# Side-chain changes in a helical minibinder against Csm2

The target is the bacterial CRISPR system Cms protein Csm2: MNNDLKNAIEIIIANADKADLLVQQADKIGKQLVSYPKREDRLSTSQIRALFGEVRQIEAQWNMGGQNAQQAFRRLVLLKPKLAYRARKERKPGVETLAEILIYAVDQVILEPDAVQRHSRFRHFVDFFEAILAYHKAHGGN

The starting design is a minibinder of 65 residues: MSPEQRRLDAEFNRLIDLMRRLNEELREAKEAGAPPAEVQRINNLVNGAFQEYQTVNAKLIALEQ

Here is the predicted structure of the unmutated complex.
Amino acid sequence: MNNDLKNAIEIIIANADKADLLVQQADKIGKQLVSYPKREDRLSTSQIRALFGEVRQIEAQWNMGGQNAQQAFRRLVLLKPKLAYRARKERKPGVETLAEILIYAVDQVILEPDAVQRHSRFRHFVDFFEAILAYHKAHGGN
Amino acid sequence: MSPEQRRLDAEFNRLIDLMRRLNEELREAKEAGAPPAEVQRINNLVNGAFQEYQTVNAKLIALEQ
């Protein structure tokens, strides 16, 4: 993953007012995920969809607050090994690319020590993940 | 894509949108100081939608084989 993309992810996760950058990058990523010449190298989304459903459940748990929010944060951290395992198991450029992007985005949430700001970063992460999946589908992905 | 896959894909998207809307309601209820029972009710709806989502996704995986 190149440094320009890393920098964009850092800005997207850290800031509420960068919706244009979020959409631009999600569109670019979504297009990339369907653009591999071999069909088997393109993103196969069913297991990633399962993780996004889990992200929506984590979001609800985080919104409950208190001990639930602490548990939600732990679940978010544990998405990293789930993403890494999926990438290693599939060994497909599309899956590996998405997993690498999402792991880096999760790191930007984890790095924030303030609980209020960390929750805001998590919401930006959810928006980013959803946008990537939406654009992937819009570009003809499954 | 088969008619069954198209139907399941539409249901998948409906459930994701439903969970998004329910999360907005949950956040708003918490911010407004709604009774804990109301907050829990909305959370239970998210969990129910997630269970349906898992079922739909399992069917989509099976059809991809």

The site is a mostly helical surface of Csm2. At one end are S46 and the basic pair R49 and K137. The middle runs past F52, G53, E54, R56 and Q57, and the far end offers A60 and M64 for nonpolar packing, with E59 and N63 alongside. The binder lays two helices along this surface, with its contact residues running from D9 to K30 on helix 1 and from V39 onward on helix 2.

Every structure and every effect on binding described here comes from computation rather than experiment. Each step is compared with the parent sequence, meaning the best design up to that point.

## Step 1: F50R

Binder F50, on helix 2, rests against target G53, E54 and Q57. With arginine in its place the modelled interface deteriorates, and the variant has no reliably predicted pose. Glycine leaves the surface of a helix exposed, and a flat ring probably covers that patch better than a flexible, charged chain does, even with the acidic E54 nearby.

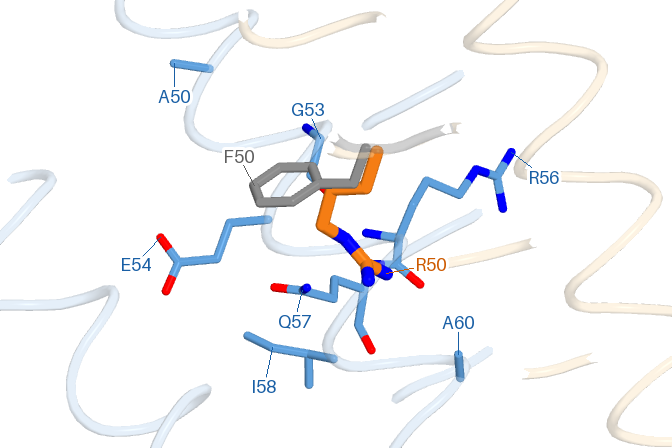
F50R overlaid on the parent's pose near target G53, E54 and Q57, with the old side chain in gray, the new one in orange and target residues in blue. Here and below, any dashes link polar atoms that lie close in one sampled model; only those that persist from model to model count as bonds in the text.

## Step 2: R20N

On helix 1, binder R20 lies against target R56, putting two positive charges close together. The change to asparagine makes the modelled interface deteriorate. The binder can no longer be placed with confidence, which suggests that the reach and packing of the arginine are worth more than relief from the repulsion.

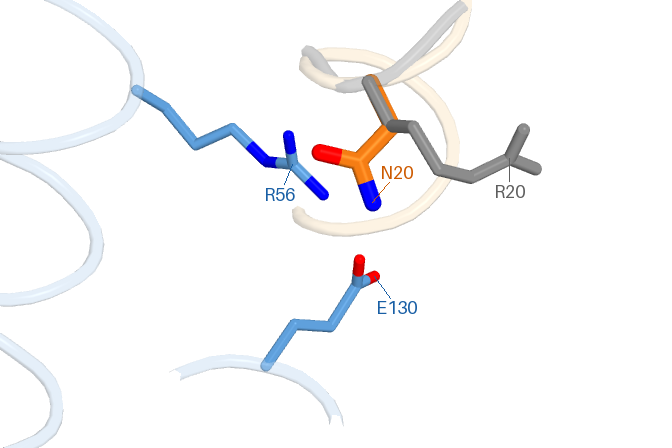
R20N overlaid on the parent's pose, with target R56 and E130.

## Step 3: V46E and N47Y

Two neighbours on helix 2 change together: V46, which touches target A60, and N47, which hydrogen bonds to target Q57. The modelled interface comes out about level, and the parent sequence stays. The binder adopts a different pose, however, with E46 against target V23 and hydrogen bonded to target Y135, and Y47 against target A19. The tie therefore says little about how either residue would suit the original site.

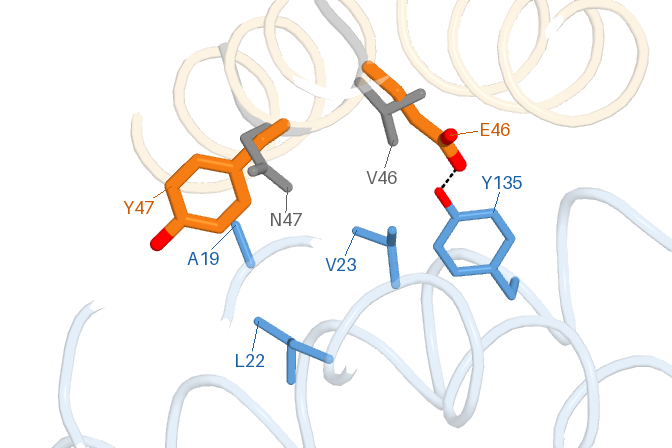
V46E and N47Y, with the parent overlaid on the variant's pose beside target A19, L22, V23 and Y135.

## Step 4: N23Y

Binder N23, on helix 1, hydrogen bonds to the backbone of target R56 and A60 while fitting against E59 and A60. The modelled interface deteriorates with tyrosine here, and no dependable pose emerges. A short amide that reaches the target's main chain implies a close approach, probably too close for a bulky ring.

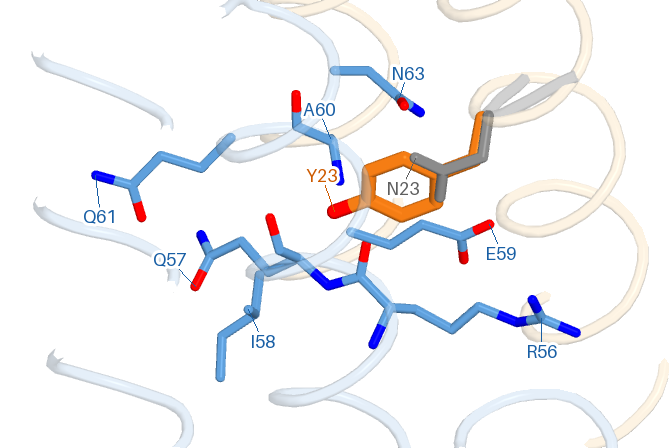
N23Y overlaid on the parent's pose, among target R56, E59, A60 and N63.

## Step 5: K30L

Farther along helix 1, K30 lies against target M64 and donates a hydrogen bond to its backbone. Substituting leucine causes the modelled interface to deteriorate, leaving the binder's placement uncertain. Leucine could in principle pack against a methionine, but its side chain cannot hydrogen bond, and that may be the loss that matters.

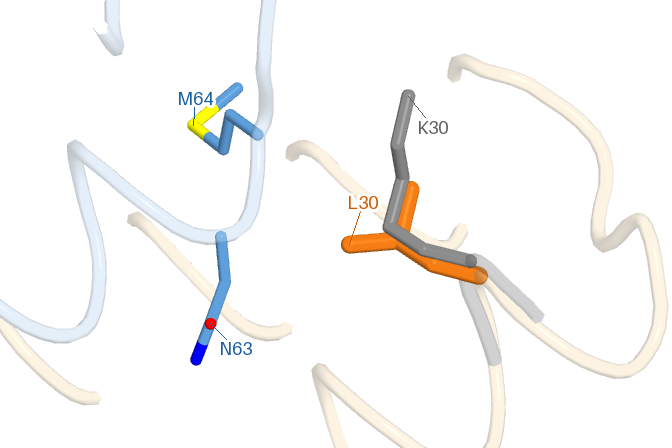
K30L beside target N63 and M64.

## Step 6: F12A

Binder F12, early in helix 1, leans on target R49. Cutting it back to alanine leaves the modelled interface no better and no worse, so the change is not kept. The pose shifts, and A12 has no consistent partner on the target. The ring may contribute little overall, although the altered pose weakens that inference.

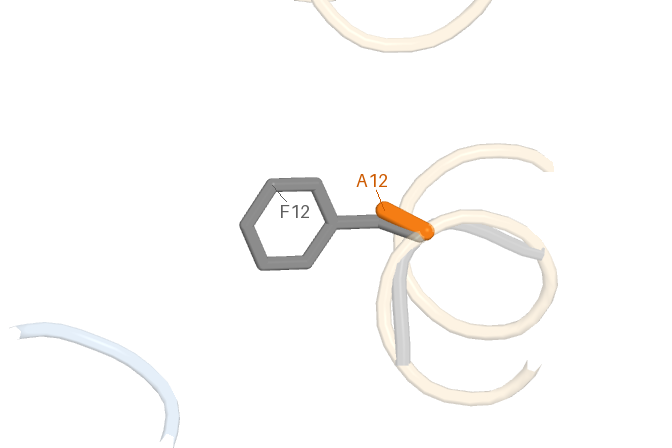
F12A, with the parent overlaid on the variant's pose and no target residue near enough to draw.

## Step 7: N23L and I61V

This step alters binder N23, with its hydrogen bonds to the backbone of target R56 and A60, and binder I61, which touches target S46 from late in helix 2. The modelled interface deteriorates, and there is no trustworthy pose to inspect. Leucine is close to asparagine in size but cannot make those bonds. That is a plausible cause, though its effect cannot be separated from that of I61V.

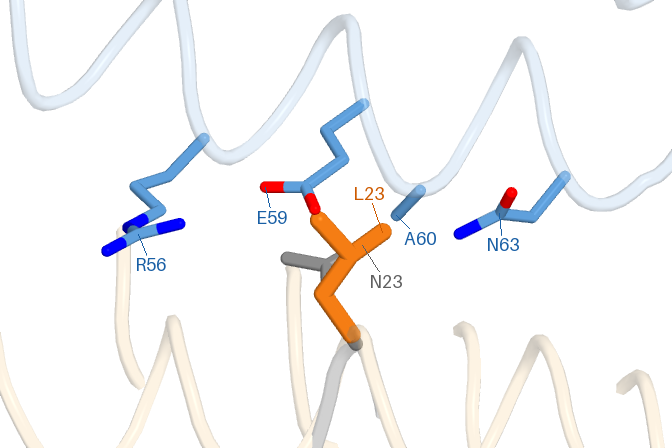
N23L overlaid on the parent's pose, with target R56, E59, A60 and N63.

## Step 8: F50Y

The parent sequence is still the starting design, with F50 covering target G53, E54 and Q57. On changing it to tyrosine, the modelled interface improves greatly, and this variant becomes the parent sequence.

Y50 covers the same residues, so the contacts alone do not explain the gain. One reading is that tyrosine preserves the flat face over G53 while its hydroxyl is more at home beside the polar E54 and Q57.

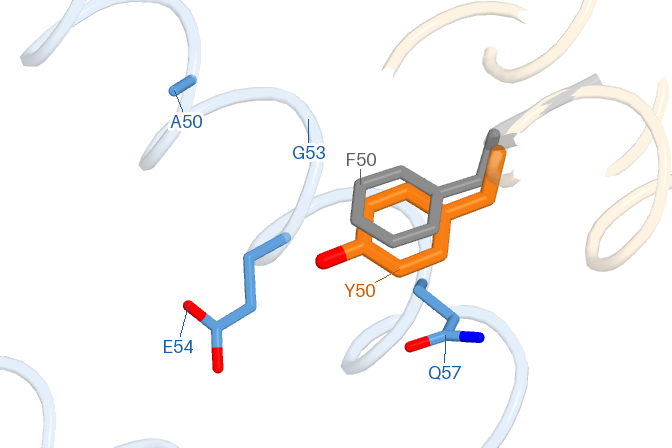
F50Y with target A50, G53, E54 and Q57.

## Step 9: D9T and Y50F

Binder D9, on helix 1, forms salt bridges with target R49 and K137. It becomes threonine, while Y50, over target G53, E54 and Q57, returns to phenylalanine. Together they make the modelled interface deteriorate, and the parent sequence retains D9 and Y50.

The variant sits differently, with F50 against target D127 and A131 and T9 making no persistent contact. Losing the hydroxyl could account for the result, given step 8, but losing the negative charge may contribute too.

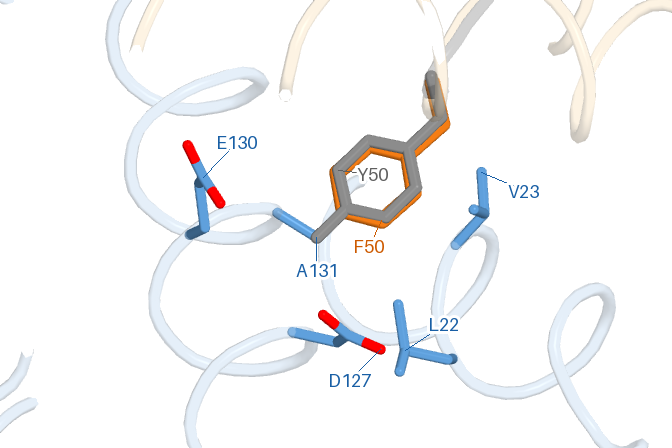
Y50F, with the parent overlaid on the variant's pose near target D127, E130 and A131.

## Step 10: N23Q

Glutamine keeps the amide with which binder N23 bonds to the backbone of target R56 and A60, but carries it one methylene farther out. The modelled interface deteriorates sharply, with no pose predicted reliably. Taken with the tyrosine and leucine variants, this suggests that position 23 needs both a polar group and the short reach of asparagine.

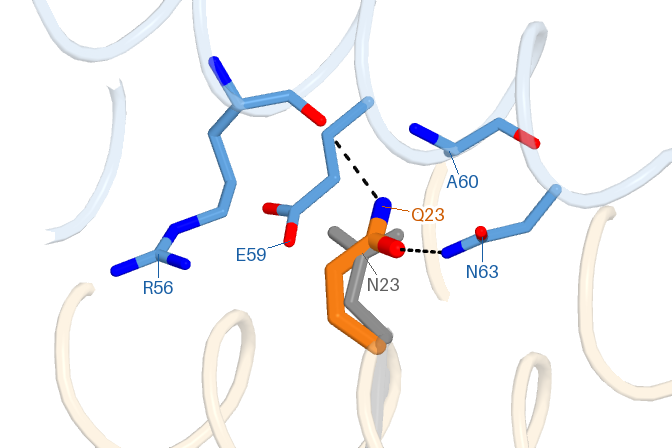
N23Q among target R56, E59, A60 and N63.

## Step 11: L26P

Binder L26 nestles against target A60, N63 and M64 from within helix 1. Proline brings a large deterioration in the modelled interface, and the binder finds no convincing placement. The cost is probably twofold: the leucine's packing is lost, and proline, lacking a backbone NH, is likely to disturb the helix that presents N23 and K30.

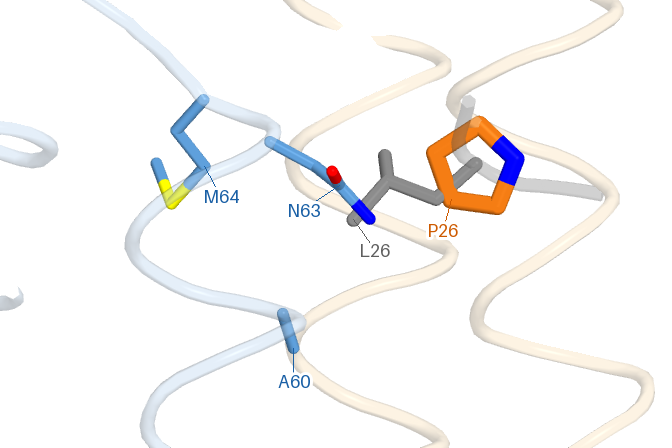
L26P beside target A60, N63 and M64.

## Step 12: F12L

Binder F12, whose ring rests on target R49, now becomes leucine. The modelled interface improves by a wide margin, and L12 joins Y50 in the parent sequence.

L12 only grazes R49. Elsewhere, binder I16 picks up a contact with target R56, and binder R20 loses a salt bridge that it made to target E130 in the previous parent. These shifts do not readily explain so large a gain. Leucine may let helix 1 settle more comfortably than phenylalanine does while retaining bulk that alanine lacks, though alanine was tried in a different parent sequence.

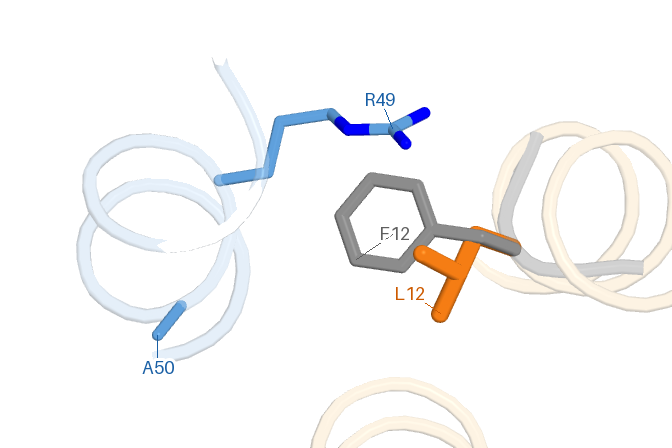
F12L with target R49 and A50.

## Step 13: I16E and N43F

Binder I16, on helix 1, touches target F52 and R56, and binder N43, on helix 2, touches target M64. With both replaced, the modelled interface improves, and both changes are carried forward.

E16 stays against F52 and adds salt bridges to target R49 and K137, while F43 spreads across target A60, Q61 and M64. Binder L12 now rests on R49, and binder N13 hydrogen bonds to R49 and K137. In exchange, binder D9 gives up its bridge to K137, and binder Y53 its bond to the R49 backbone. Each new residue seems suited to its surroundings, an acid at the basic end and a ring at the nonpolar end, but neither is tested alone, so the credit belongs to the pair.

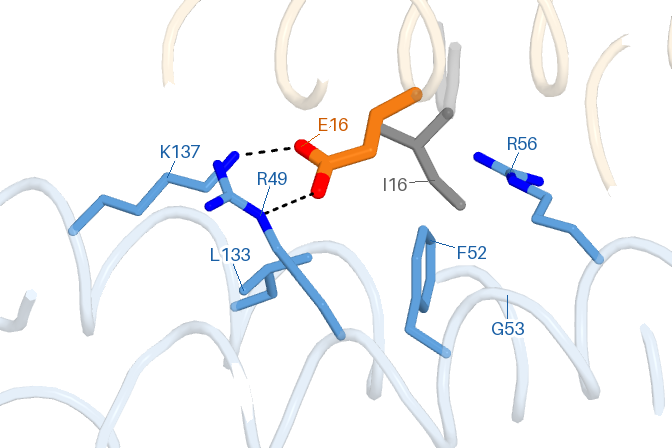
I16E among target R49, F52, R56, L133 and K137.

## Step 14: Q54F

Binder Q54, on helix 2, hydrogen bonds to the backbone of target A50. The modelled interface holds about steady with phenylalanine, and the parent sequence stands. F54 finds no lasting contact, so the glutamine's bond appears to be worth little.

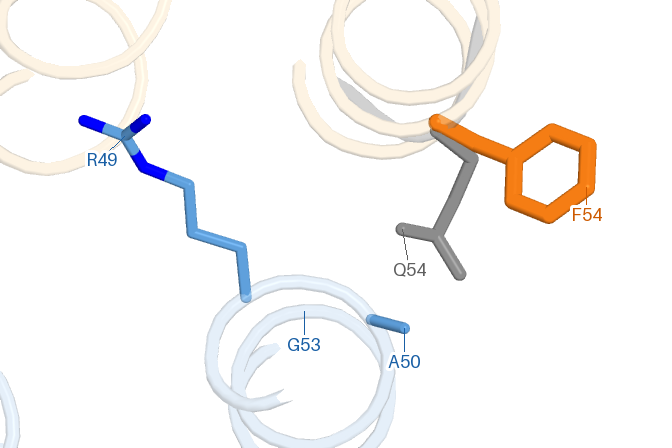
Q54F near target R49, A50 and G53.

## Step 15: I61H

At the edge of the site, binder I61 sits against target S46. Histidine makes no appreciable difference to the modelled interface and is not adopted. H61 keeps the packing and adds a hydrogen bond to S46, but a bond at the rim may do little more than replace one to water.

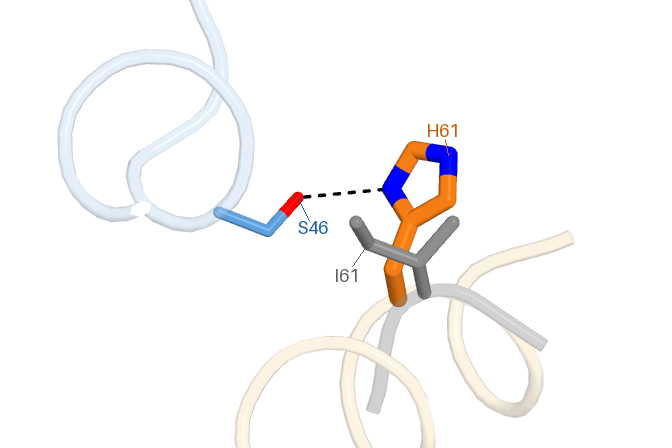
I61H beside target S46.

## Step 16: Q54L

Leucine is next to replace binder Q54, the partner of the target A50 backbone. The modelled interface neither improves nor deteriorates, and Q54 stays. Like phenylalanine, L54 has no regular contact with the target, which suggests there is no nonpolar pocket within reach.

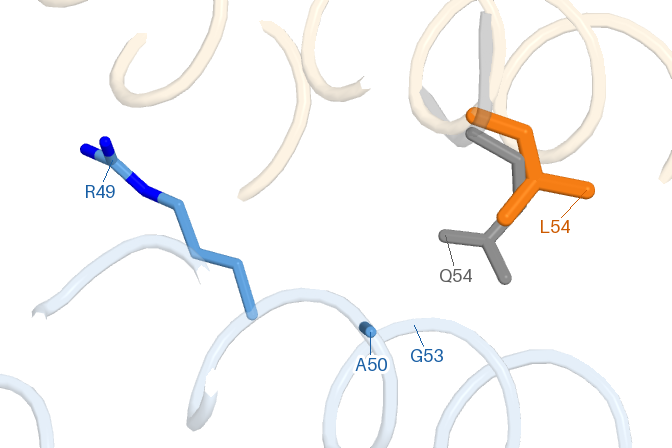
Q54L near target R49, A50 and G53.

## Step 17: Y50H

Binder Y50, lying across target G53, E54 and Q57, is exchanged for a smaller ring. The modelled interface fares about the same, so tyrosine remains. H50 touches G53 and Q57, loses E54 and gains a hydrogen bond to the G53 backbone. A flat ring with a polar group would fit everything seen at this position, since histidine matches tyrosine, phenylalanine trails it and arginine trails phenylalanine.

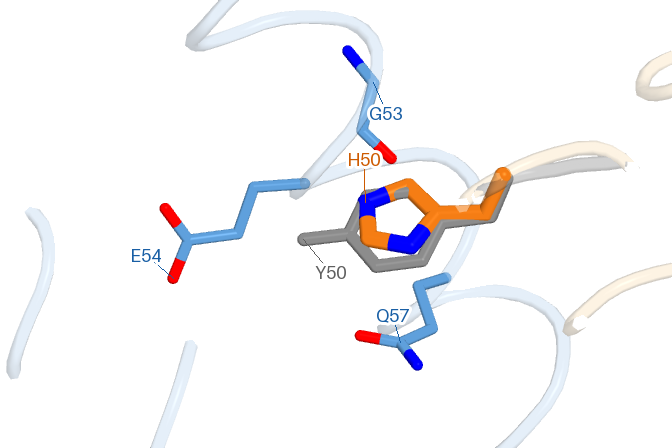
Y50H with target G53, E54 and Q57.

## Step 18: E64R

Near the binder's C terminus, E64 hydrogen bonds to target S46. Reversing its charge leaves the modelled interface on a par with that of the parent sequence, which is retained. R64 merely brushes target N142. Binder N57 gains a hydrogen bond to S46, while binder N47 loses its bond to target Q57, and these small exchanges may cancel.

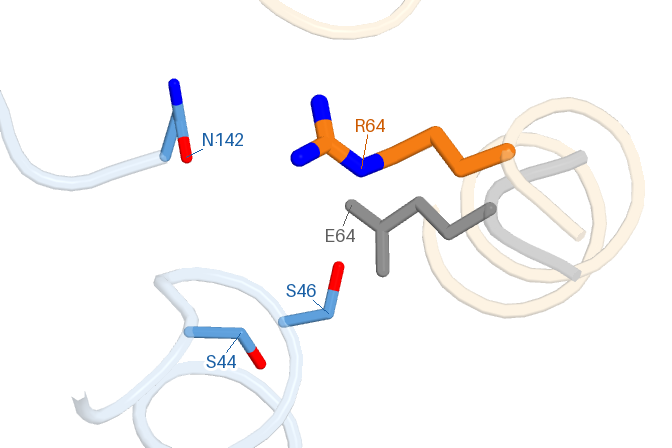
E64R with target S44, S46 and N142.

## The final design: F12L, I16E, N43F and F50Y

The best design in the series is the one from step 13: MSPEQRRLDAELNRLEDLMRRLNEELREAKEAGAPPAEVQRIFNLVNGAYQEYQTVNAKLIALEQ

Its modelled interface is greatly improved over that of the starting design and is predicted with confidence.

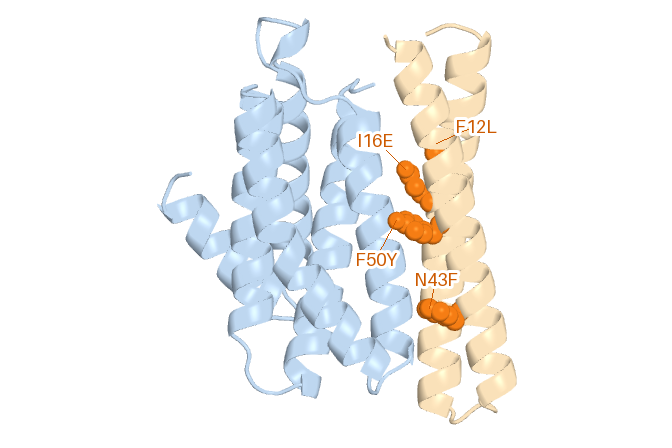
The whole final complex, with the target in pale blue, the binder in pale orange and the side chains that differ from the start as orange spheres.

## What Csm2 asks of a binder

At the basic end of the site, the predictions favor acidic and polar partners for target R49 and K137, supplied by binder D9, N13 and E16, with leucine preferred to phenylalanine at position 12. In the middle, they favor a polar ring at binder position 50, tyrosine or histidine, over target G53. Around target A60 and M64, they favor nonpolar packing from binder L26, V39, F43 and V46, bearing in mind that F43 and E16 are supported only as a pair.

The predictions also favor keeping binder N23 and K30, which hydrogen bond to the target's backbone, and R20, which lies against target R56 despite the like charge and bridges to target E130 in the final design. Binder positions 54, 61 and 64 tolerate the changes tried but gain nothing from them. The changes to avoid, on this computed evidence, are a longer or bulkier residue at 23, proline at 26, asparagine at 20, leucine at 30 and arginine in place of the ring at 50.